A lone tryptophan sits on a loop of this binding site, in the company of hydrophobic side chains, tyrosines and positively charged residues. The site belongs to the target, a putative xylanase/chitin deacetylase from Bacteroidota.

Target sequence: MRYFKVPAILPKIFQSFWWRLPQEKPTIFLTFDDGPIPELTPFVLETLQKYQAQATFFCVGDNIRKHPSIFKTILQENHQIGNHTYHHLNAWKVGKNEYLEDIQLCQNVMQEKKAENTLFRPPYGKLAYGLRKEIEKKLKIVLWDVLSYDFDPDLDPEVCLQNTIQHAENGSIVVFHDNIKATRNLIYTLPRFLQHFSEKGFQFAKLPSVQTKSACSSL

The binder is a helical minibinder of 67 residues.

Starting design: MTPKERLALYLLKRIFKLQEKIKNAKSEEEYERADEEYELAAFDFLYLISTNFTDEEFDEFLRKAVN

Predicted starting complex, target first:
């Protein structure tokens, strides 16, 4: 069984993370993990533009290094960014220091590209003891309300679409992947998802940045 | 309830109790102690669910725990 909608108990346990951000106006927060990649990220950007949509891209640092012009386009088109580690690490398979160093390496690549970032999503949605507090010193941890499972090659694209639209609602943080494994399902689902909610009067917004003390030190 | 469901329920109740302790902490020391215990319980719950429950078993556990 796939959990397209996050079990309600998890936000109650982890209240400091973002799962949903309810809005006065009907709003979906689209997010894309694992990019940028030339095979798929340009398609996502073009498709978003057709619907005057903005989104949040949780980028792998190594992909930013490999594809800096695509990363620059994400910024130029006024999308939000987030840190997804440099090497897409699984927090359950590496030590705490290695994980935190990989997060910082991704931040450094973003800084080199003149991008200030305040958001983090752990690859696989996995964190381990001792990481939360260290990460939250600098970054907001973002999870999700709805997971599309677009990366699953055994998932029928129509099932991907229908479950994603069935569970998304005002304030939902929705996860897609600009990852080669998701190509078939993402190409099918993303335009149809955007059309469905656009016809229902929803807007598609990027996640807000977390305001830092250094930016507002006089307040 | 199965033994793993009882352990999961115990951890869940402990997490919520510790969240209340954090909210009502009267000192920095009390806050830090409760926050550390909370983090241990929260991640122990995640590991238990991830390693010892199928998705169907977890869904059934949630239905039982909510009443």
């Amino acid at each position: 069984m796939r959990y397209f909608k996050v079990p309600a108990i998890l936000p109650k346990i982890f209240q400091s993370f973002w799962w949903r951000l309810p809005q006065e106006k009907p709003t979906i927060f689209l997010t894309f993990d694992d990019g940028p990649i030339p095979e798929l990220t340009p398609f996502v950007l073009e498709t978003l533009q057709k619907y005057q949509a903005q989104a949040t891209f949780f980028c792998v640092g190594d992909n930013i290094r490999k594809h800096p012009s695509i990363f620059k386009t994400i910024l130029q088109e006024n999308h939000q960014i987030g840190n997804h580690t440099y090497h897409h690490l699984n927090a359950w398979k590496v030590g705490k220091n290695e994980y935190l160093e990989d997060i910082q390496l991704c931040q450094n690549v973003m800084q080199e590209k003149k991008a200030e970032n305040t958001l983090f999503r752990p690859p696989y949605g996995k964190l381990a003891y001792g990481l939360r507090k260290e990460i939250e010193k600098k970054l907001k941890i973002v999870l999700w309300d709805v997971l599309s499972y677009d990366f699953d090659p055994d998932l029928d694209p129509e099932v991907c679409l229908q479950n994603t639209i069935q569970h998304a609602e005002n304030g939902s943080i929705v996860v897609f992947h600009d990852n080669i494994k998701a190509t078939r399902n993402l190409i099918y689902t993303l335009p149809r998802f955007l059309q469905h909610f656009s016809e229902k009067g929803f807007q598609f917004a990027k996640l807000p940045s977390v305001q830092t003390k250094s930016a507002c030190s006089s307040l | 309830m199965t033994p793993k469901e009882r352990l999961a329920l115990y951890l869940l109740k402990r997490i919520f109790k510790l969240q209340e302790k954090i909210k009502n902490a009267k000192s920095e020391e009390e806050y830090e102690r409760a926050d550390e215990e909370y983090e241990l319980a929260a991640f122990d719950f995640l590991y238990l669910i991830s390693t010892n429950f199928t998705d169907e078993e977890f869904d059934e556990f949630l239905r039982k725990a909510v009443n």

Every structure and outcome here comes from computation, and none from measured binding. Each trial makes one or more substitutions in the reference, meaning the best binder design so far.

## Trial 1: positions 12 and 15

What effect do L to S at position 12 and I to K at position 15 have on affinity? Predicted affinity falls sharply, and the starting design remains the reference.

In the binder's first helix, L12 rests against target I9 and I13, and I15 also meets I13. The variant cannot be placed reliably on the target. A small polar serine and a charged lysine probably make poor partners for these isoleucines, though their effects cannot be separated.

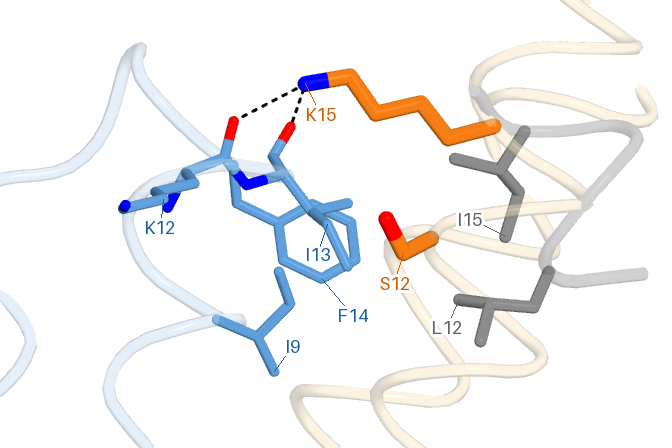
L to S at position 12 and I to K at position 15, with old side chains in gray, new ones in orange, and target I9, K12, I13 and F14 in blue. These views use one predicted model apiece and draw its polar contacts as dashes; the text counts only contacts that most of the models share.

## Trial 2: position 12

Is binding better after L to F at position 12, or not? It is predicted to be worse, so leucine stays.

Phenylalanine keeps the contact with target I9 but loses I13, which binder F16 now reaches. Hydrophobic character alone seems insufficient here: branched leucine may fit the isoleucines better than a flat ring does.

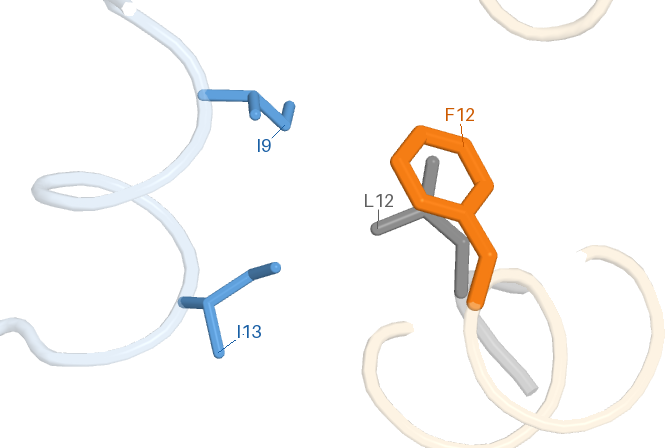
L to F at position 12, beside target I9 and I13.

## Trial 3: positions 35 and 47

Is the variant with D to Q at position 35 and Y to K at position 47 predicted to improve on the reference? No, it is a step backward, and neither substitution is kept.

In the second helix, binder D35 forms salt bridges with target R132 and K133, whereas neutral glutamine only grazes R132. Binder E32 also loses its bridge to K133. Lysine at position 47 lies against target W92 as tyrosine does, so the lost charge pairing is the likelier cause.

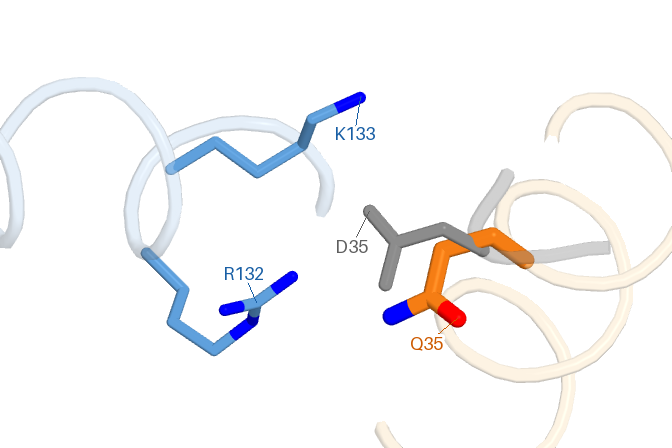
D to Q at position 35, with target R132 and K133.

## Trial 4: positions 36 and 39

True or false: with E to D at positions 36 and 39, the binder holds the target less tightly than the reference does? False; it is predicted to bind far more tightly and becomes the reference.

Both second-helix side chains shorten by a carbon and keep their charge. Position 36 goes from brushing target Y129 to forming a salt bridge with K133. Position 39 keeps its contact with target Y129 and its bridge to R132, and adds a hydrogen bond to the G130 backbone. The shorter acids may sit better against this basic patch, but neither can take the credit alone.

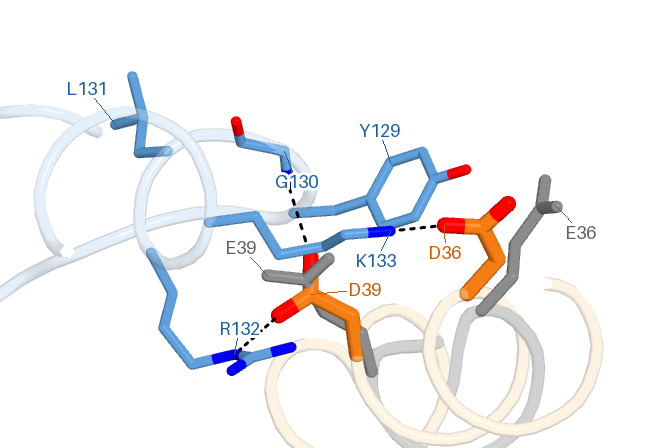
E to D at positions 36 and 39, along target Y129 through K133.

## Trial 5: positions 38 and 45

Do Y to M at position 38 and F to I at position 45 push affinity up or down? Far down, the prediction says, and the reference stands.

From the second helix, binder Y38 hydrogen-bonds to the backbone of target I13 and leans on R132, while binder F45 covers I13. The variant yields no dependable bound arrangement. Methionine lacks the hydroxyl and isoleucine has less reach than phenylalanine, so either could loosen the hold around I13.

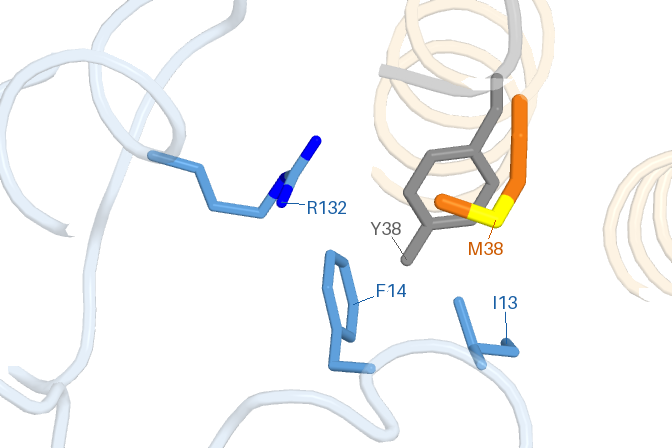
Y to M at position 38, near target I13, F14 and R132.

## Trial 6: positions 19 and 47

How does affinity respond to Q to S at position 19 and Y to S at position 47? Computed affinity decreases greatly, and both are discarded.

Binder Q19, in the first helix, hydrogen-bonds to the backbone of target K12 and I13; serine makes no lasting contact. At position 47, packing against target W92 dwindles to a faint touch. Binder F16 also loses target K12, and binder D39 its bond to G130. Serine appears too short at both positions.

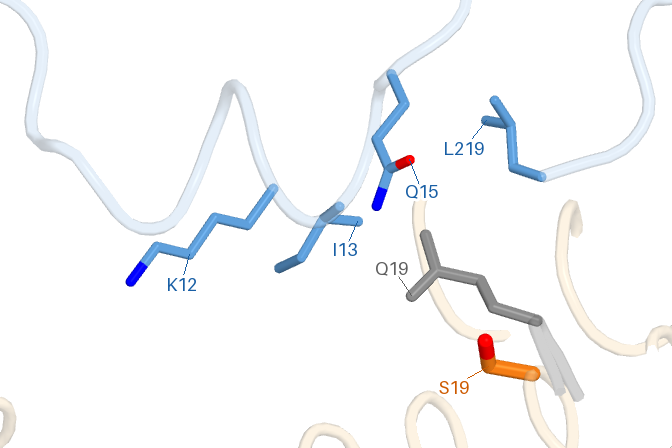
Q to S at position 19, with target K12, I13, Q15 and L219.

## Trial 7: position 59

Does D to F at position 59 make binding better? No, modelled binding is worse, and aspartate stays.

In the third helix, binder D59 both touches target Y3 and hydrogen-bonds to it. Phenylalanine preserves the touch but cannot form the bond, which suggests that the polar interaction is worth more than added hydrophobic surface.

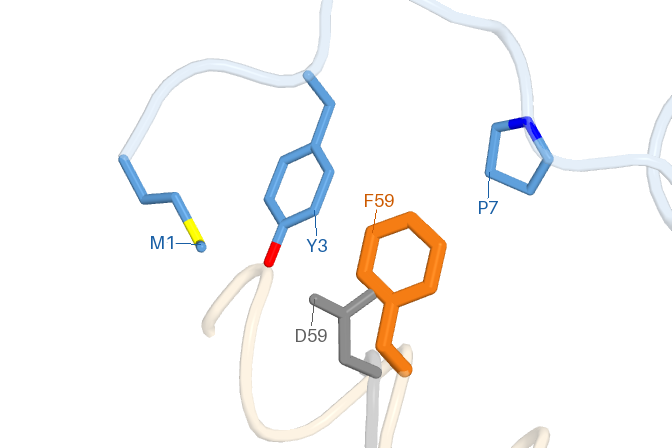
D to F at position 59, near target M1, Y3 and P7.

## Trial 8: positions 47 and 50

Would Y to K at position 47 with S to M at position 50 be an improvement on the reference? Yes, a predicted improvement, and both are carried forward.

Both second-helix positions remain against target W92, and the longer methionine also reaches K126. Binder T51 joins in at W92, and binder D36 gains packing and a hydrogen bond with target Y129. Long, flexible side chains may mould well to the broad tryptophan ring, although neither substitution is tested alone.

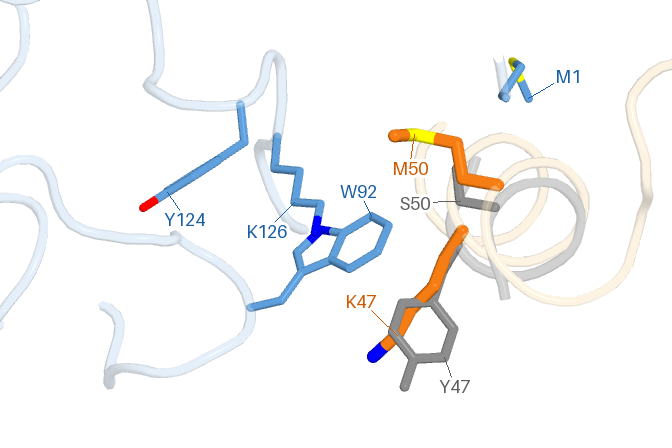
Y to K at position 47 and S to M at position 50, with target M1, W92, Y124 and K126.

## Trial 9: position 47

True or false: K to L at position 47 weakens binding relative to the reference? True, the variant is expected to bind less tightly, so lysine stays.

Leucine scarcely reaches target W92. Binder M50 also loses target K126, and binder D36 loses Y129. Since tyrosine and lysine both lie against the tryptophan while serine and leucine fall short, reach seems to matter more than hydrophobicity.

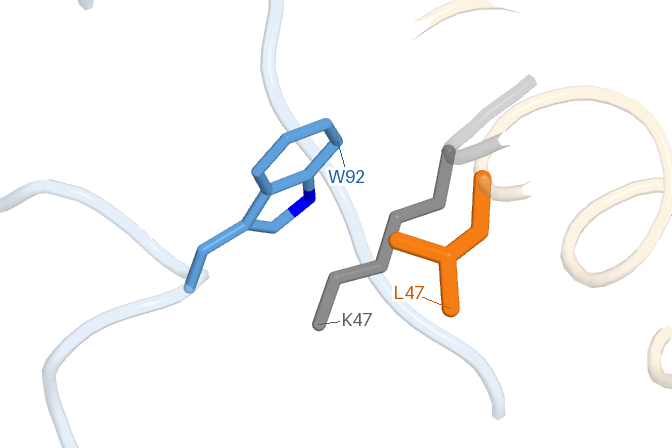
K to L at position 47, beside target W92.

## Trial 10: position 55

Which way does D to S at position 55 move affinity? Up, by prediction, and this variant becomes the reference.

Like aspartate, serine at this third-helix position hydrogen-bonds to the backbone of target R2, and its own backbone bonds to Y3. It gives up contact with target M1, while binder F58 gains M1 and I9. A smaller, neutral residue may let the helix settle more snugly against the start of the target chain.

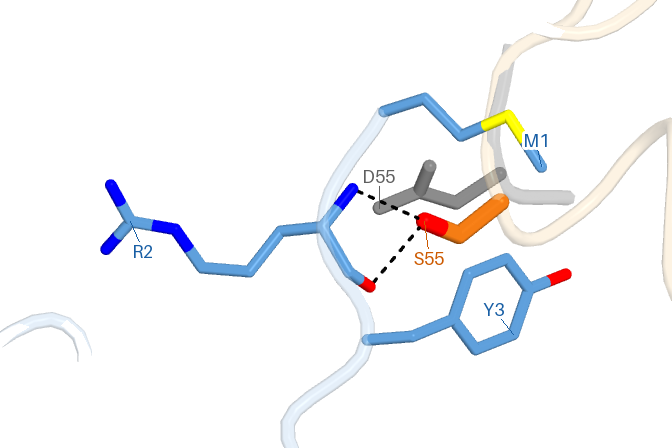
D to S at position 55, with target M1, R2 and Y3.

## Trial 11: position 59

With S55 now in the binder, what does D to F at position 59 do to affinity? Predicted affinity decreases, and the reference is unchanged.

This time phenylalanine has no stable contact with the target, forfeiting both the packing and the hydrogen bond at Y3. Binder S55 loses its bond to target R2, and binder F58 loses M1. The repeated setback supports a role for aspartate in anchoring the third helix.

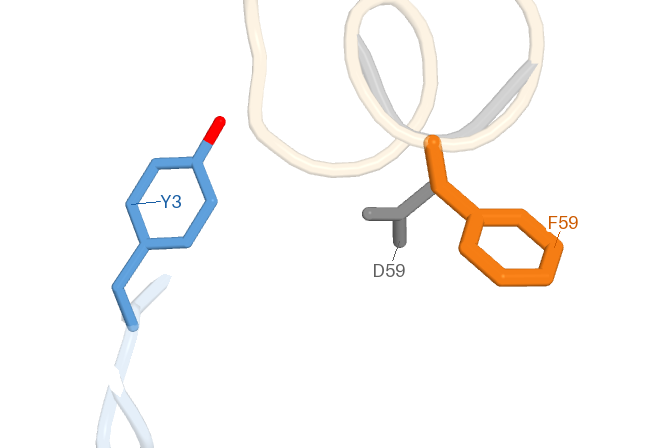
D to F at position 59, beside target Y3.

## Trial 12: position 38

Is binding better after Y to E at position 38, or not? Not better; it is predicted to be about the same, and tyrosine is retained.

Glutamate trades the hydrogen bond to the target I13 backbone for a salt bridge with R132, and binder Q19 gains a bond to target Q15. The exchanges plausibly cancel, so this position does not seem to require a ring.

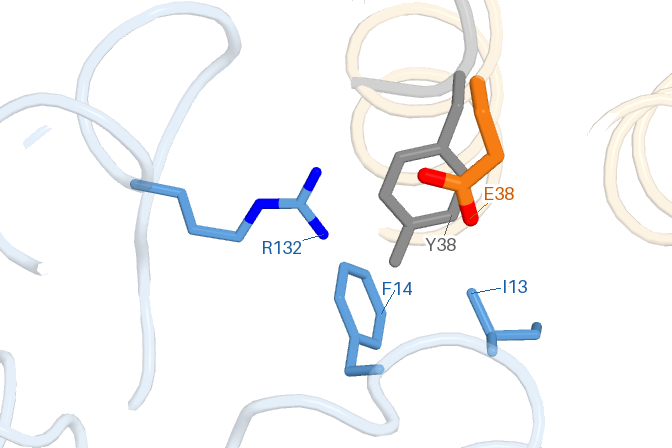
Y to E at position 38, with target I13, F14 and R132.

## Trial 13: position 35

Is D to E at position 35 predicted to improve on the reference? No, the two are roughly equal, and aspartate stays.

Glutamate keeps the salt bridge to target R132 but drops the one to K133. Binder D36 still pairs with that lysine, which may explain why an acid of either length serves here.

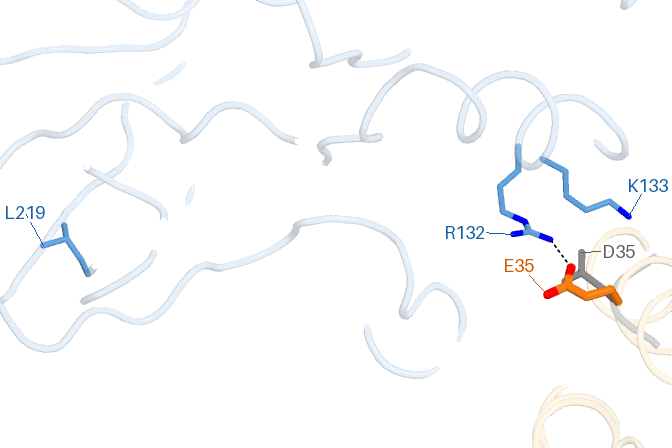
D to E at position 35, near target R132, K133 and L219.

## Trial 14: position 49

True or false: I to V at position 49 makes the binder hold less tightly? False; computed binding is roughly equal, and the reference stands.

Isoleucine, in the second helix, only skims target M1 and L10. Valine settles against M1, and other contacts are unaffected. This looks like a peripheral position that tolerates either branched side chain.

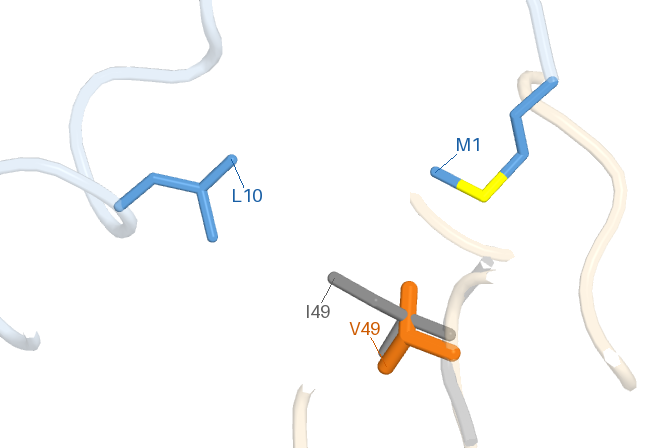
I to V at position 49, with target M1 and L10.

## Trial 15: position 39

Does D to H at position 39 push affinity up or down? Down, in the prediction, so aspartate is kept.

Histidine lies against target Y129 and R132, but the salt bridge to R132 and the hydrogen bond to the G130 backbone are gone. Binder L12 and Q19 also lose their hold on target I13. A bulkier, mostly neutral ring apparently cannot replace a carboxylate beside this arginine.

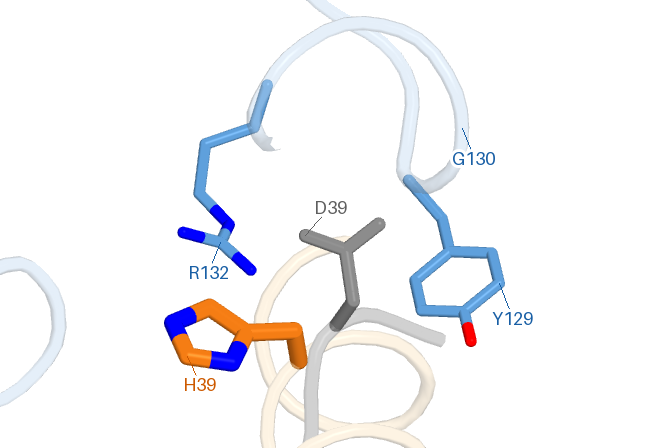
D to H at position 39, with target Y129, G130 and R132.

## Trial 16: positions 36 and 40

What is the effect of D to E at position 36 with L to M at position 40? There is no discernible effect on predicted affinity, and neither is adopted.

Glutamate keeps the packing and hydrogen bond with target Y129 but loses the salt bridge to K133. Methionine rests on Y129 as leucine does. The lost bridge may be dispensable while binder D35 pairs with K133, or methionine may offset it.

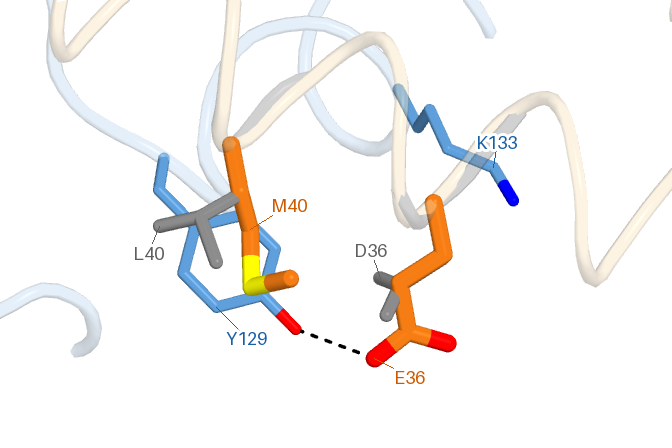
D to E at position 36 and L to M at position 40, beside target Y129 and K133.

## Trial 17: positions 39 and 45

Is binding better after D to E at position 39 and F to I at position 45? No, it is predicted to be far worse, and both are rejected.

Glutamate makes the same contacts as aspartate with target Y129, G130 and R132. Isoleucine, however, hardly meets target I13; binder L12 loses I9 and I13, and binder F16 loses I9. This points to a disrupted hydrophobic patch. Trial 5 shares the substitution at position 45 and also fares badly, but neither trial isolates it.

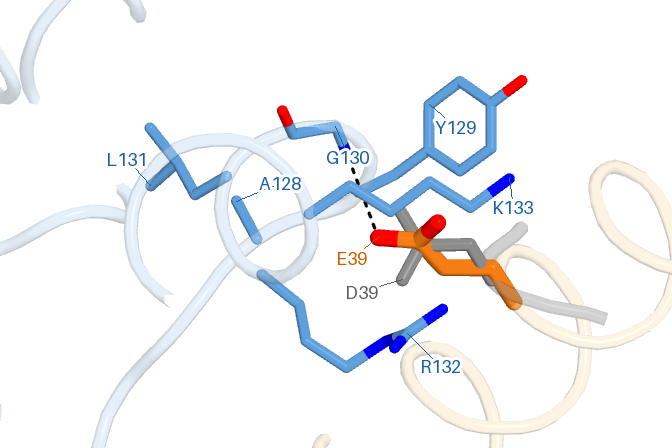
D to E at position 39, along target A128 through K133.

## What this target wants from a binder

The best design is the reference from trial 10, predicted to bind far better than the start. It carries E to D at positions 36 and 39, Y to K at position 47, S to M at position 50 and D to S at position 55.

Final design: MTPKERLALYLLKRIFKLQEKIKNAKSEEEYERADDEYDLAAFDFLKLIMTNFTSEEFDEFLRKAVN

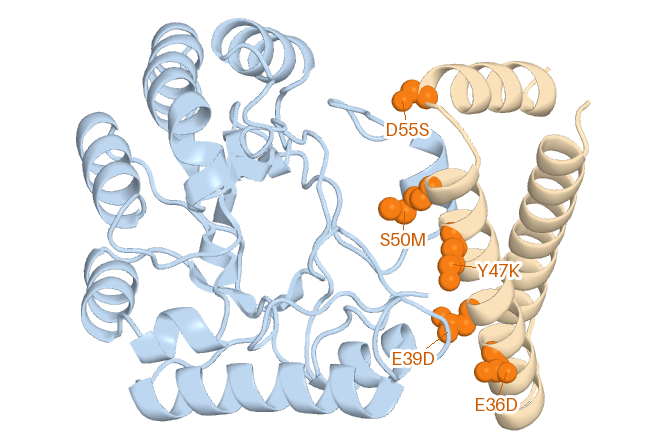
The final complex, with the target in pale blue, the binder in pale orange and side chains that differ from the start as orange spheres.

Over target I9, I13 and F14, the predictions favor well-fitted hydrophobic side chains: binder L12, I15, F16, F43 and F45, with Q19 reaching the neighboring target backbone. Facing target Y129 through K133, they favor acids at binder positions 35, 36 and 39. Aspartate is the best-supported choice at 39, while 35 and 36 appear to accept glutamate too, and 38 takes tyrosine or glutamate.

Around target W92, the predictions favor long side chains, namely binder K47 with M50. Beside target R2 and Y3, they favor the compact hydrogen-bonding residues S55 and D59.

They disfavor phenylalanine at binder position 12 or 59, histidine at 39 and leucine at 47. On the less certain evidence of paired substitutions, they also argue against polar residues at 12 and 15, serine at 19 and 47, loss of the charge at 35, methionine at 38 and isoleucine at 45.